Designing a nanobody against a Rho-binding antiterminator

The target is a Rho-binding antiterminator from Dyadobacter, or possibly one domain of it. The binder is a 119-residue nanobody.

Target sequence: MDLRTTLSVNESFIEMLVDCKNRGAKAEMILDINGLERAEGVIQQIHTDDPNPYIELQDGTKIVEKTIIALNGIFRPEYSGC

Starting nanobody: QVQLVESGGGLVQAGGSLRLSCAASGSISNILLAGWYRQAPGKQRELVAAILDNGGTIYADSVKGRFTISRDNAKNTVYLQMNSLKPGDTAVYYCNLFDWEDGTLDDYWGQGTQVTVSS

Modelled complex:
């Protein structure tokens, strides 16, 4: 929370995804893809150099980063009620 | 096992109000996010409103200012207050909950409750 408040909203959430990937932890996500959907998996790669950044899970699933509104119980900052 | 029971639907005249309730029974630990969806015949299901455990809310543009989502954590119940109803609000309304517990995220859906708004 503290380090993330010194970064842009998108950069802070991307850093959370990178941390999750580097730890090999299962990502439990809520996606906003024409409604709110659950997704889960271990992140294999994160493609931040694409104009539309996305993650790739070990099962081959690709998820556009901006559609992820929550990761492991933590909401993206623009969805905070504070 | 978790069951969601929606109530409060029915037939109402345009301009009227209804309050939908979604009561969760069973073992719910922490409602991370709760929401209401609706689906009219021949249309895709759409998010109407959601309430986050941090107090944030999300509303579809078509219902902003008319609908209010709220929750009562003591009763594990989520409400949708629907005011100034229009015929276009006619749909089956579904409750949805995301439960977060110790690294596990589960989601649950209700069976739906019909709302019909007559002109």
């Amino acid at each position: 929370m503290d380090l993330r408040t010194t970064l842009s909203v998108n950069e802070s959430f991307i850093e959370m995804l990178v941390d999750c990937k580097n730890r090999g932890a299962k990502a439990e996500m809520i996606l906003d893809i024409n409604g709110l959907e659950r997704a889960e998996g271990v992140i294999q790669q994160i493609h931040t150099d694409d104009p539309n950044p996305y993650i790739e899970l070990q099962d081959g699933t690709k998820i556009v980063e901006k559609t992820i509104i929550a990761l492991n119980g933590i909401f993206r900052p623009e969805y905070s009620g504070c | 096992q978790v069951q969601l029971v929606e109530s409060g639907g029915g037939l109402v005249q345009a301009g009227g109000s209804l309050r939908l309730s979604c009561a969760a029974s069973g073992s719910i630990s922490n409602i991370l996010l709760a929401g209401w969806y609706r689906q009219a015949p021949g249309k895709q299901r759409e998010l109407v409103a959601a309430i986050l455990d941090n107090g944030g809310t999300i509303y579809a543009d078509s219902v902003k200012g008319r609908f209010t989502i709220s929750r009562d954590n003591a009763k594990n119940t989520v409400y949708l207050q629907m005011n100034s109803l229009k015929p276009g609000d006619t749909a089956v309304y579904y409750c949805n909950l995301f439960d977060w517990e110790d690294g596990t995220l589960d989601d649950y859906w209700g069976q739906g409750t019909q709302v019909t708004v007559s002109s």

The site combines strands carrying the target's hydrophobic Ile30 and Leu36 and charged Glu28, Glu37 and Arg38 with a stretch of loop and helix bearing Phe75 and Tyr79. All three nanobody CDR loops reach it, along with some framework. Numbering is sequential along each chain, without an antibody scheme.

Every structure and binding outcome here is computed rather than measured. Each mutant is built on and compared with the current lead, the best design so far. Mutations are always in the nanobody, and the residues they contact are the target's.

1. Phe98 in CDR3 rests against the target's Ile30, Leu36, Glu37 and Arg38. Does Phe98Leu help or harm binding? Prediction: it harms. The model finds no reliable placement for this mutant. Leucine is still hydrophobic, but probably covers less of the strand surface than a flat ring does. The starting design remains the lead.

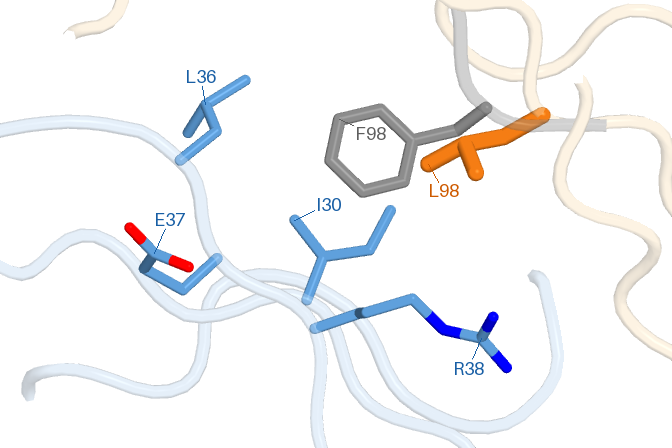
Phe98Leu beside Ile30, Leu36, Glu37 and Arg38, with the old side chain gray, the new one orange and target residues blue. These views use one predicted model apiece and draw its polar contacts as dashes; the text goes by what most predictions agree on, which may be fewer bonds.

2. Leu33 in CDR1 contacts Ile30, Leu36 and Phe75, while Gly56 in CDR2 grazes Tyr79 and Gly81, and Gly103 in CDR3 grazes Glu28. With Leu33Phe/Gly56Ala/Gly103Ser, would binding stay the same? Prediction: no, it would decrease. The docking becomes uncertain. All three mutations add bulk, and two remove flexible glycines, so no single one can be blamed.

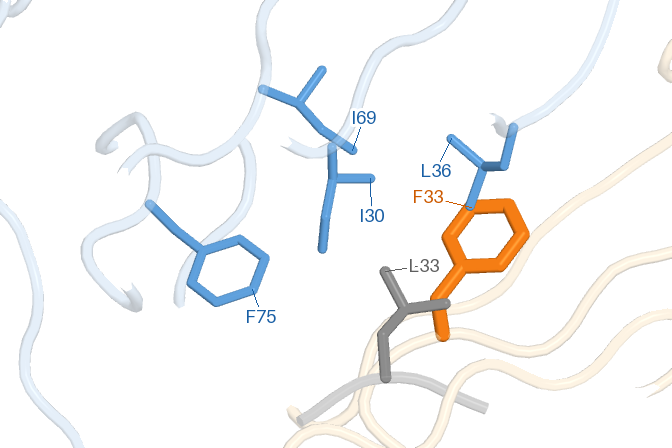
Leu33Phe with the target's Ile30, Leu36, Ile69 and Phe75.

3. In CDR2, Leu52 lies against Phe75 and Tyr79, and Asn54 against Ser80. Ala34 in CDR1 has no lasting target contact. What happens with Ala34Met/Leu52Phe/Asn54Val? Prediction: binding increases greatly, and this becomes the current lead. Phe52 additionally reaches Leu36 and Ile69. Val54 meets Phe75, Tyr79 and Ser80, and backbone hydrogen bonds form from Val54 to Gly81 and from Gly56 to Tyr79. Met34 makes no steady contact, while Leu33 loses Phe75 and the binder's Ile58 loses Tyr79. Fuller hydrophobic burial and backbone pairing plausibly explain the gain, though the credit belongs to the set.

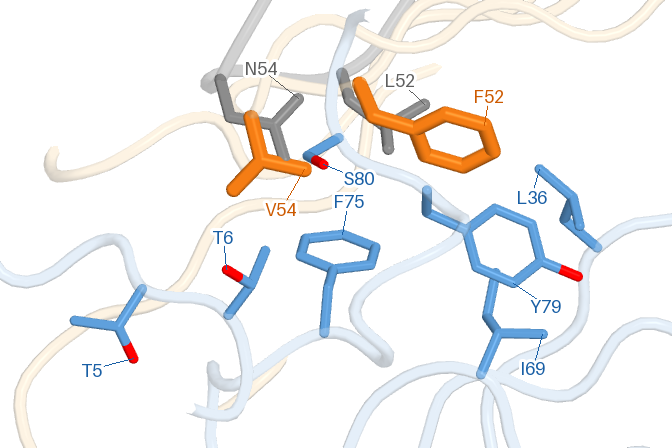
Asn54Val and Leu52Phe among target residues including Leu36, Ile69, Phe75, Tyr79 and Ser80.

4. Asp53, between the two new CDR2 residues, only brushes Phe75. Does Asp53Thr hurt binding? Prediction: yes, binding suffers. Threonine keeps the same faint contact, so the contacts do not explain the loss.

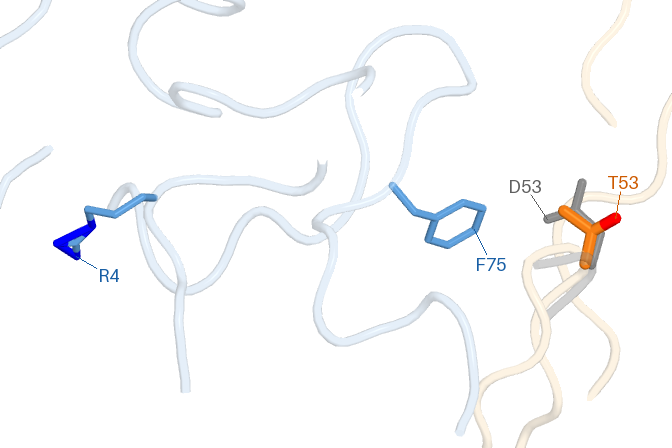
Asp53Thr near the target's Arg4 and Phe75.

5. Gly56 now makes a backbone hydrogen bond with Tyr79. Is Gly56Ser worth synthesizing for tighter binding? Prediction: no, it probably binds far worse. No dependable complex emerges. Glycine allows backbone angles and close approaches that other residues resist, and pairing with Tyr79 may need that freedom.

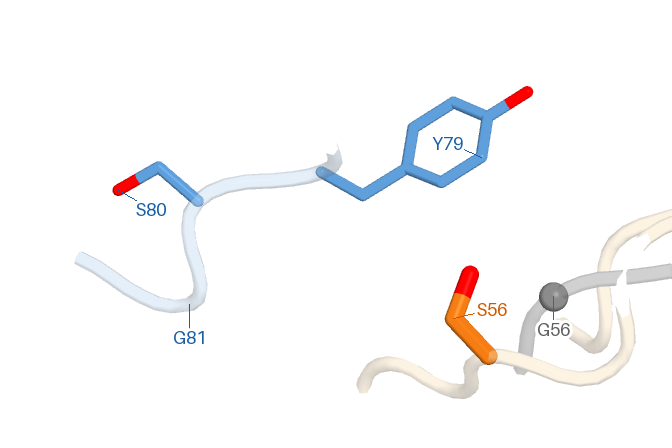
Gly56Ser alongside the target's Tyr79, Ser80 and Gly81.

6. Asp53 and Gly103 sit lightly against Phe75 and Glu28 respectively, and Phe98 covers Ile30, Leu36, Glu37 and Arg38. Does Asp53Asn/Phe98Tyr/Gly103Val help or harm? Prediction: it harms badly. The model cannot settle on a binding mode. A tyrosine hydroxyl could be awkward against hydrophobic residues, or valine could strain CDR3, but this mutant cannot separate the causes.

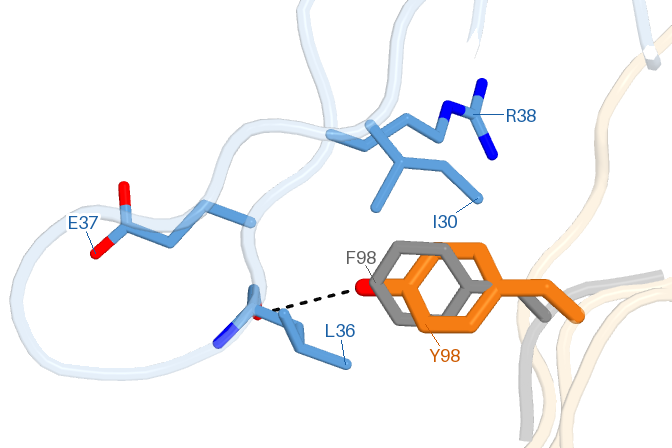
Phe98Tyr against the target's Ile30, Leu36, Glu37 and Arg38.

7. Trp100 in CDR3 leans on Glu28, Asn72 and Gly73. If Trp100Met were the only difference, would binding remain the same? Prediction: no, it would increase, making this the current lead. Met100 retains only Asn72, but the binder's Leu105 gains a backbone hydrogen bond to Glu28. A slimmer, flexible side chain may let the loop settle better along this polar edge.

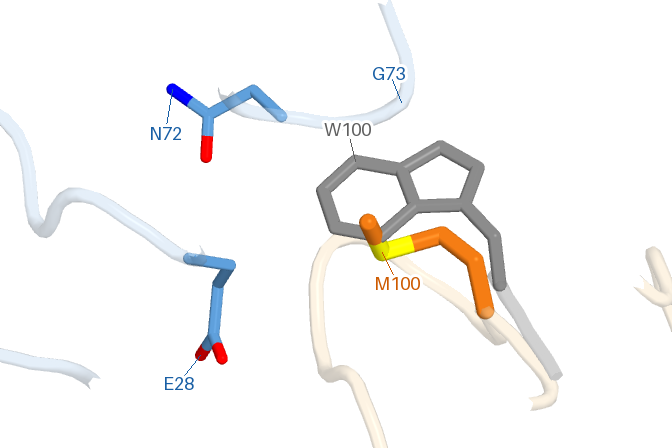
Trp100Met beside the target's Glu28, Asn72 and Gly73.

8. Thr104 in CDR3 just skims the acidic Glu28. What does Thr104Arg do to binding? Prediction: binding stays about where it is. Arginine also only skims Glu28 and forms no salt bridge, suggesting that a nearby opposite charge is not enough. The lead is unchanged.

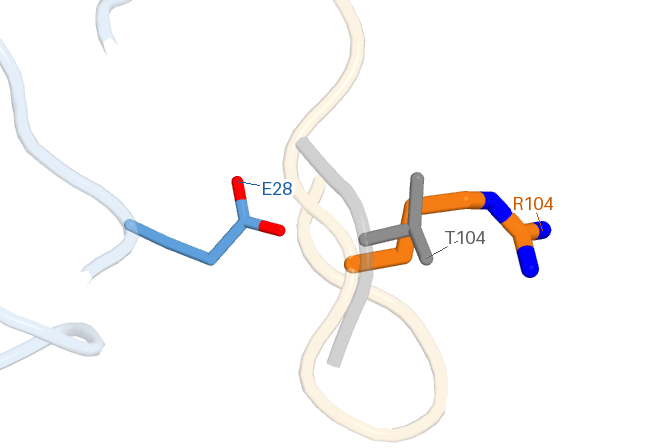
Thr104Arg near the target's Glu28.

9. Leu33 now sits on Ile30 and Leu36. Does Leu33Ile hurt binding? Prediction: no, it is essentially neutral. Isoleucine keeps both partners and adds Phe75, while the binder's Phe52 and Ile58 lose touch with Leu36. The gains and losses may cancel, and the lead keeps leucine.

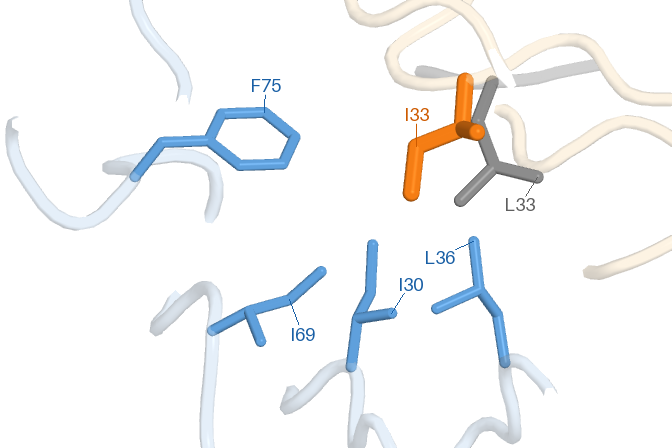
Leu33Ile with the target's Ile30, Leu36, Ile69 and Phe75.

10. In CDR2, Gly55 grazes Tyr79, Ser80 and Gly81, and Ile58 contacts Leu36. Asp107 in CDR3 forms a salt bridge with Arg38. Is Gly55Phe/Ile58Tyr/Asp107Ser worth making? Prediction: no, it likely binds much more weakly. Its position on the target is unresolved. Two added rings could crowd CDR2, and serine cannot make the salt bridge, so there are several possible causes.

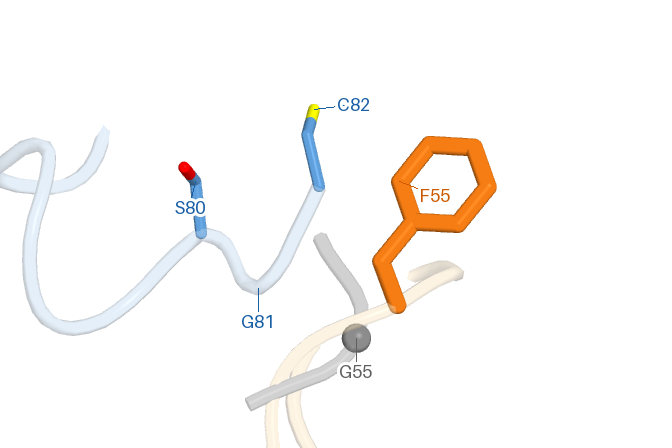
Gly55Phe next to the target's Ser80, Gly81 and Cys82.

11. The lead's Leu33 still covers Ile30 and Leu36. Does Leu33Gly help or harm? Prediction: it harms severely. The model offers no trustworthy arrangement. Removing the side chain presumably leaves a gap over the hydrophobic patch, which the similarly sized isoleucine could fill.

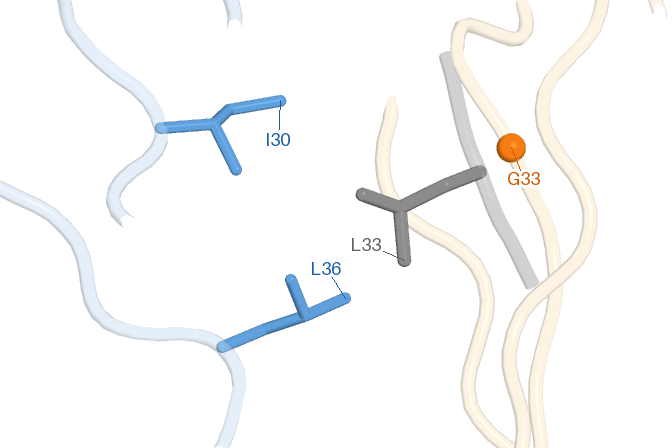
Leu33Gly opposite the target's Ile30 and Leu36.

12. Leu32 in CDR1 touches Ile30, Gly73 and Phe75. Leu105 lies on Glu28, Ile30 and Arg38, its backbone hydrogen bonding to both charged residues, and Asp107 pairs with Arg38. Would Leu32Met/Leu105Phe/Asp107Pro leave binding unchanged? Prediction: no, it would fall sharply. The docking is again unreliable. Proline removes a charge and restricts the backbone, and the other mutations reshape close contacts, so any could contribute.

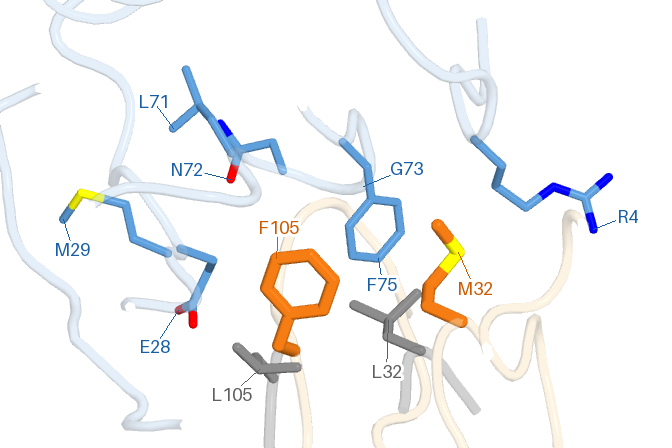
Leu105Phe and Leu32Met among target residues including Glu28, Asn72, Gly73 and Phe75.

13. Gly55 borders Tyr79, Ser80 and Gly81, Leu105 spans Glu28, Ile30 and Arg38, and Asp106 in CDR3 makes its own salt bridge with Arg38. What happens with Gly55Ala/Leu105Tyr/Asp106Glu? Prediction: binding drops steeply. No convincing complex appears. Tyrosine might displace CDR3 from the strands, or alanine might distort CDR2, but neither is isolated here.

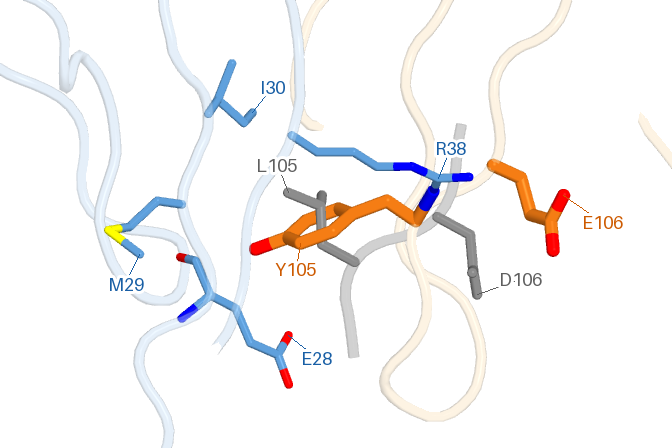
Leu105Tyr and Asp106Glu by the target's Glu28, Met29, Ile30 and Arg38.

14. Phe52 nestles among Leu36, Ile69, Phe75 and Tyr79. Does Phe52His hurt binding? Prediction: yes, binding suffers greatly. The model cannot place the nanobody with any certainty. Histidine keeps a ring, but a smaller, polar one whose nitrogens probably lack partners in these hydrophobic surroundings.

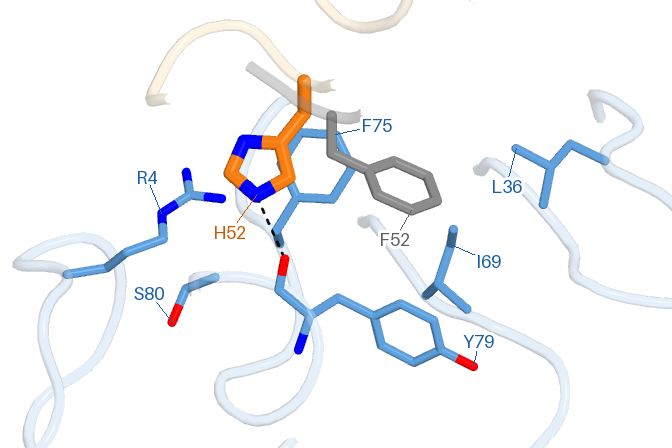
Phe52His among target residues including Leu36, Ile69, Phe75 and Tyr79.

15. Met100 contacts Asn72, Thr104 skims Glu28, and Asp107 pairs with Arg38. Is Met100Trp/Thr104Arg/Asp107Lys worth synthesizing? Prediction: no, it probably binds worse. Trp100 regains Glu28 and Gly73, Arg104 has no steady partner, and Lys107 trades Arg38 for a salt bridge with Glu37 and a hydrogen bond to Leu36's backbone. Leu105 loses its hydrogen bond to Glu28, and Leu32 loses Ile30. Mutant 7 suggests that restoring tryptophan accounts for at least some of the decline, leaving lysine's effect unclear.

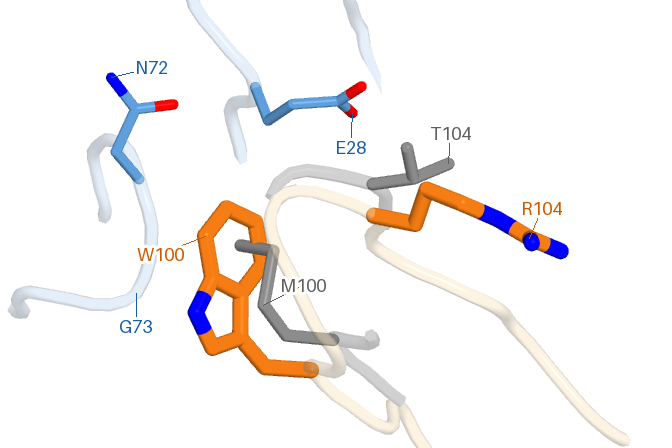
Met100Trp and Thr104Arg near the target's Glu28, Asn72 and Gly73.

16. Asp53 still makes only a glancing contact with Phe75. Does Asp53Gly help or harm? Prediction: it harms. Glycine has no lasting target contact. So small a change in contacts explains little, though extra flexibility could loosen the loop between Phe52 and Val54.

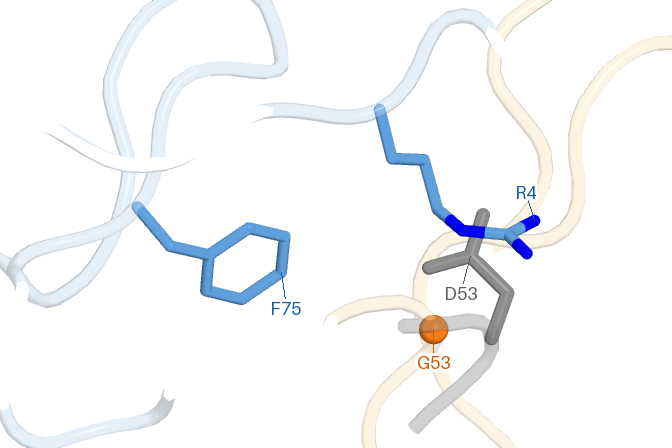
Asp53Gly near the target's Arg4 and Phe75.

17. Asp106 forms a salt bridge with Arg38. With Asp106Glu alone, would binding remain the same? Prediction: yes, roughly, so the lead stands. The longer glutamate merely brushes Arg38, suggesting that this bridge is dispensable. It also points to Gly55Ala, Leu105Tyr or their combination as the likelier trouble in mutant 13.

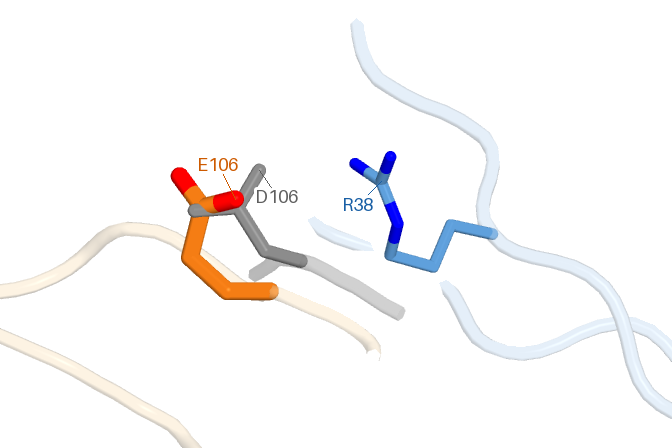
Asp106Glu beside the target's Arg38.

18. Leu32 fits against Ile30, Gly73 and Phe75. What happens to binding with Leu32Phe? Prediction: it decreases drastically. The model yields no credible placement. Phenylalanine is hydrophobic too, so the likely problem is shape, with a broad, rigid ring crowding the target's loop at Gly73.

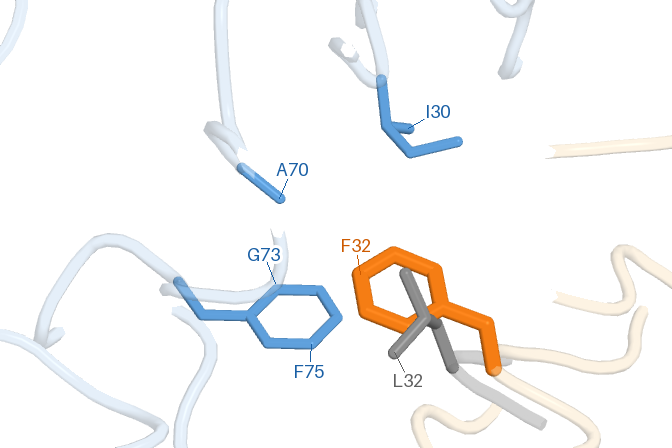
Leu32Phe with the target's Ile30, Ala70, Gly73 and Phe75.

19. The lead's Asp53 sits at the fringe of Phe75. Does Asp53Ser hurt binding? Prediction: no, it actually helps, and this mutant becomes the current lead. Serine touches Phe75 just as lightly, so the contacts offer no explanation. Losing the charge cannot be the whole story, since threonine and glycine both fared worse than aspartate. A small, unbranched side chain may simply suit the loop's shape.

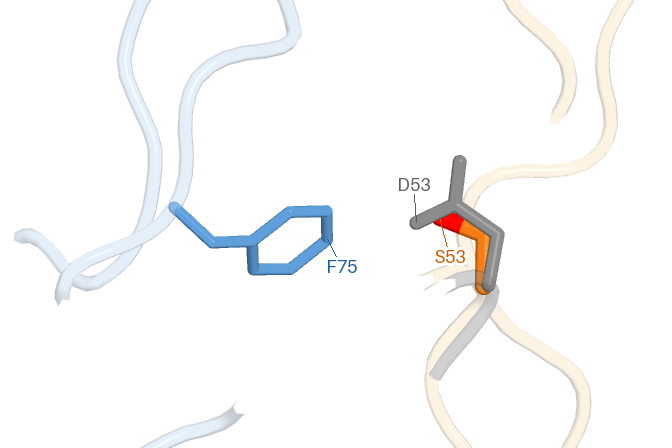
Asp53Ser next to the target's Phe75.

The best design overall carries Ala34Met/Leu52Phe/Asp53Ser/Asn54Val/Trp100Met. It is predicted to bind far better than the starting nanobody, although its modelled interface is only moderately confident.

Final nanobody: QVQLVESGGGLVQAGGSLRLSCAASGSISNILLMGWYRQAPGKQRELVAAIFSVGGTIYADSVKGRFTISRDNAKNTVYLQMNSLKPGDTAVYYCNLFDMEDGTLDDYWGQGTQVTVSS

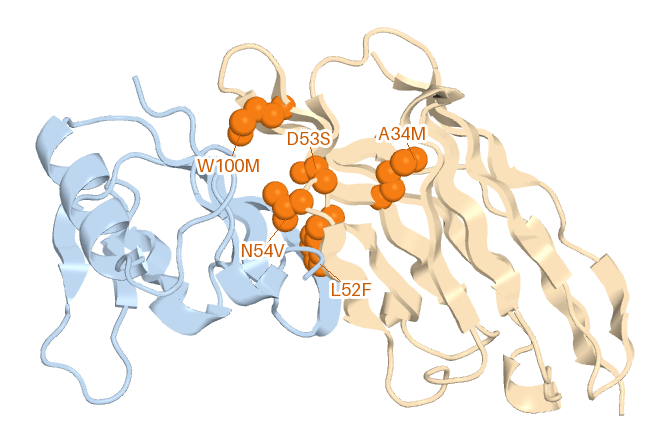
The final complex, with the target pale blue, the binder pale orange and side chains that differ from the start shown as orange spheres.

What does this target want from a binder? The predictions favor well-fitted hydrophobic side chains over its Ile30, Leu36, Ile69, Phe75 and Tyr79. On the nanobody, that means phenylalanine at 52 and 98, leucine at 32, and leucine or isoleucine at 33. They also favor a CDR2 that pairs its backbone with the target's Tyr79 and Gly81, here through Gly56 and Val54, with serine at 53.

Along the polar edge, the predictions prefer methionine to tryptophan at 100. The best design also keeps Leu105, whose backbone bonds to the target's Glu28 and Arg38, and Asp107, which pairs with Arg38, though neither was mutated alone. Positions 104 and 106 tolerate the single substitutions tried.

The predictions argue against a polar ring at 52, a bulky ring at 32, shrinking 33 or 98, replacing Gly56, and threonine or glycine at 53. Added bulk at 55, 58, 103 or 105 also calls for caution, though that evidence comes only from combined mutations.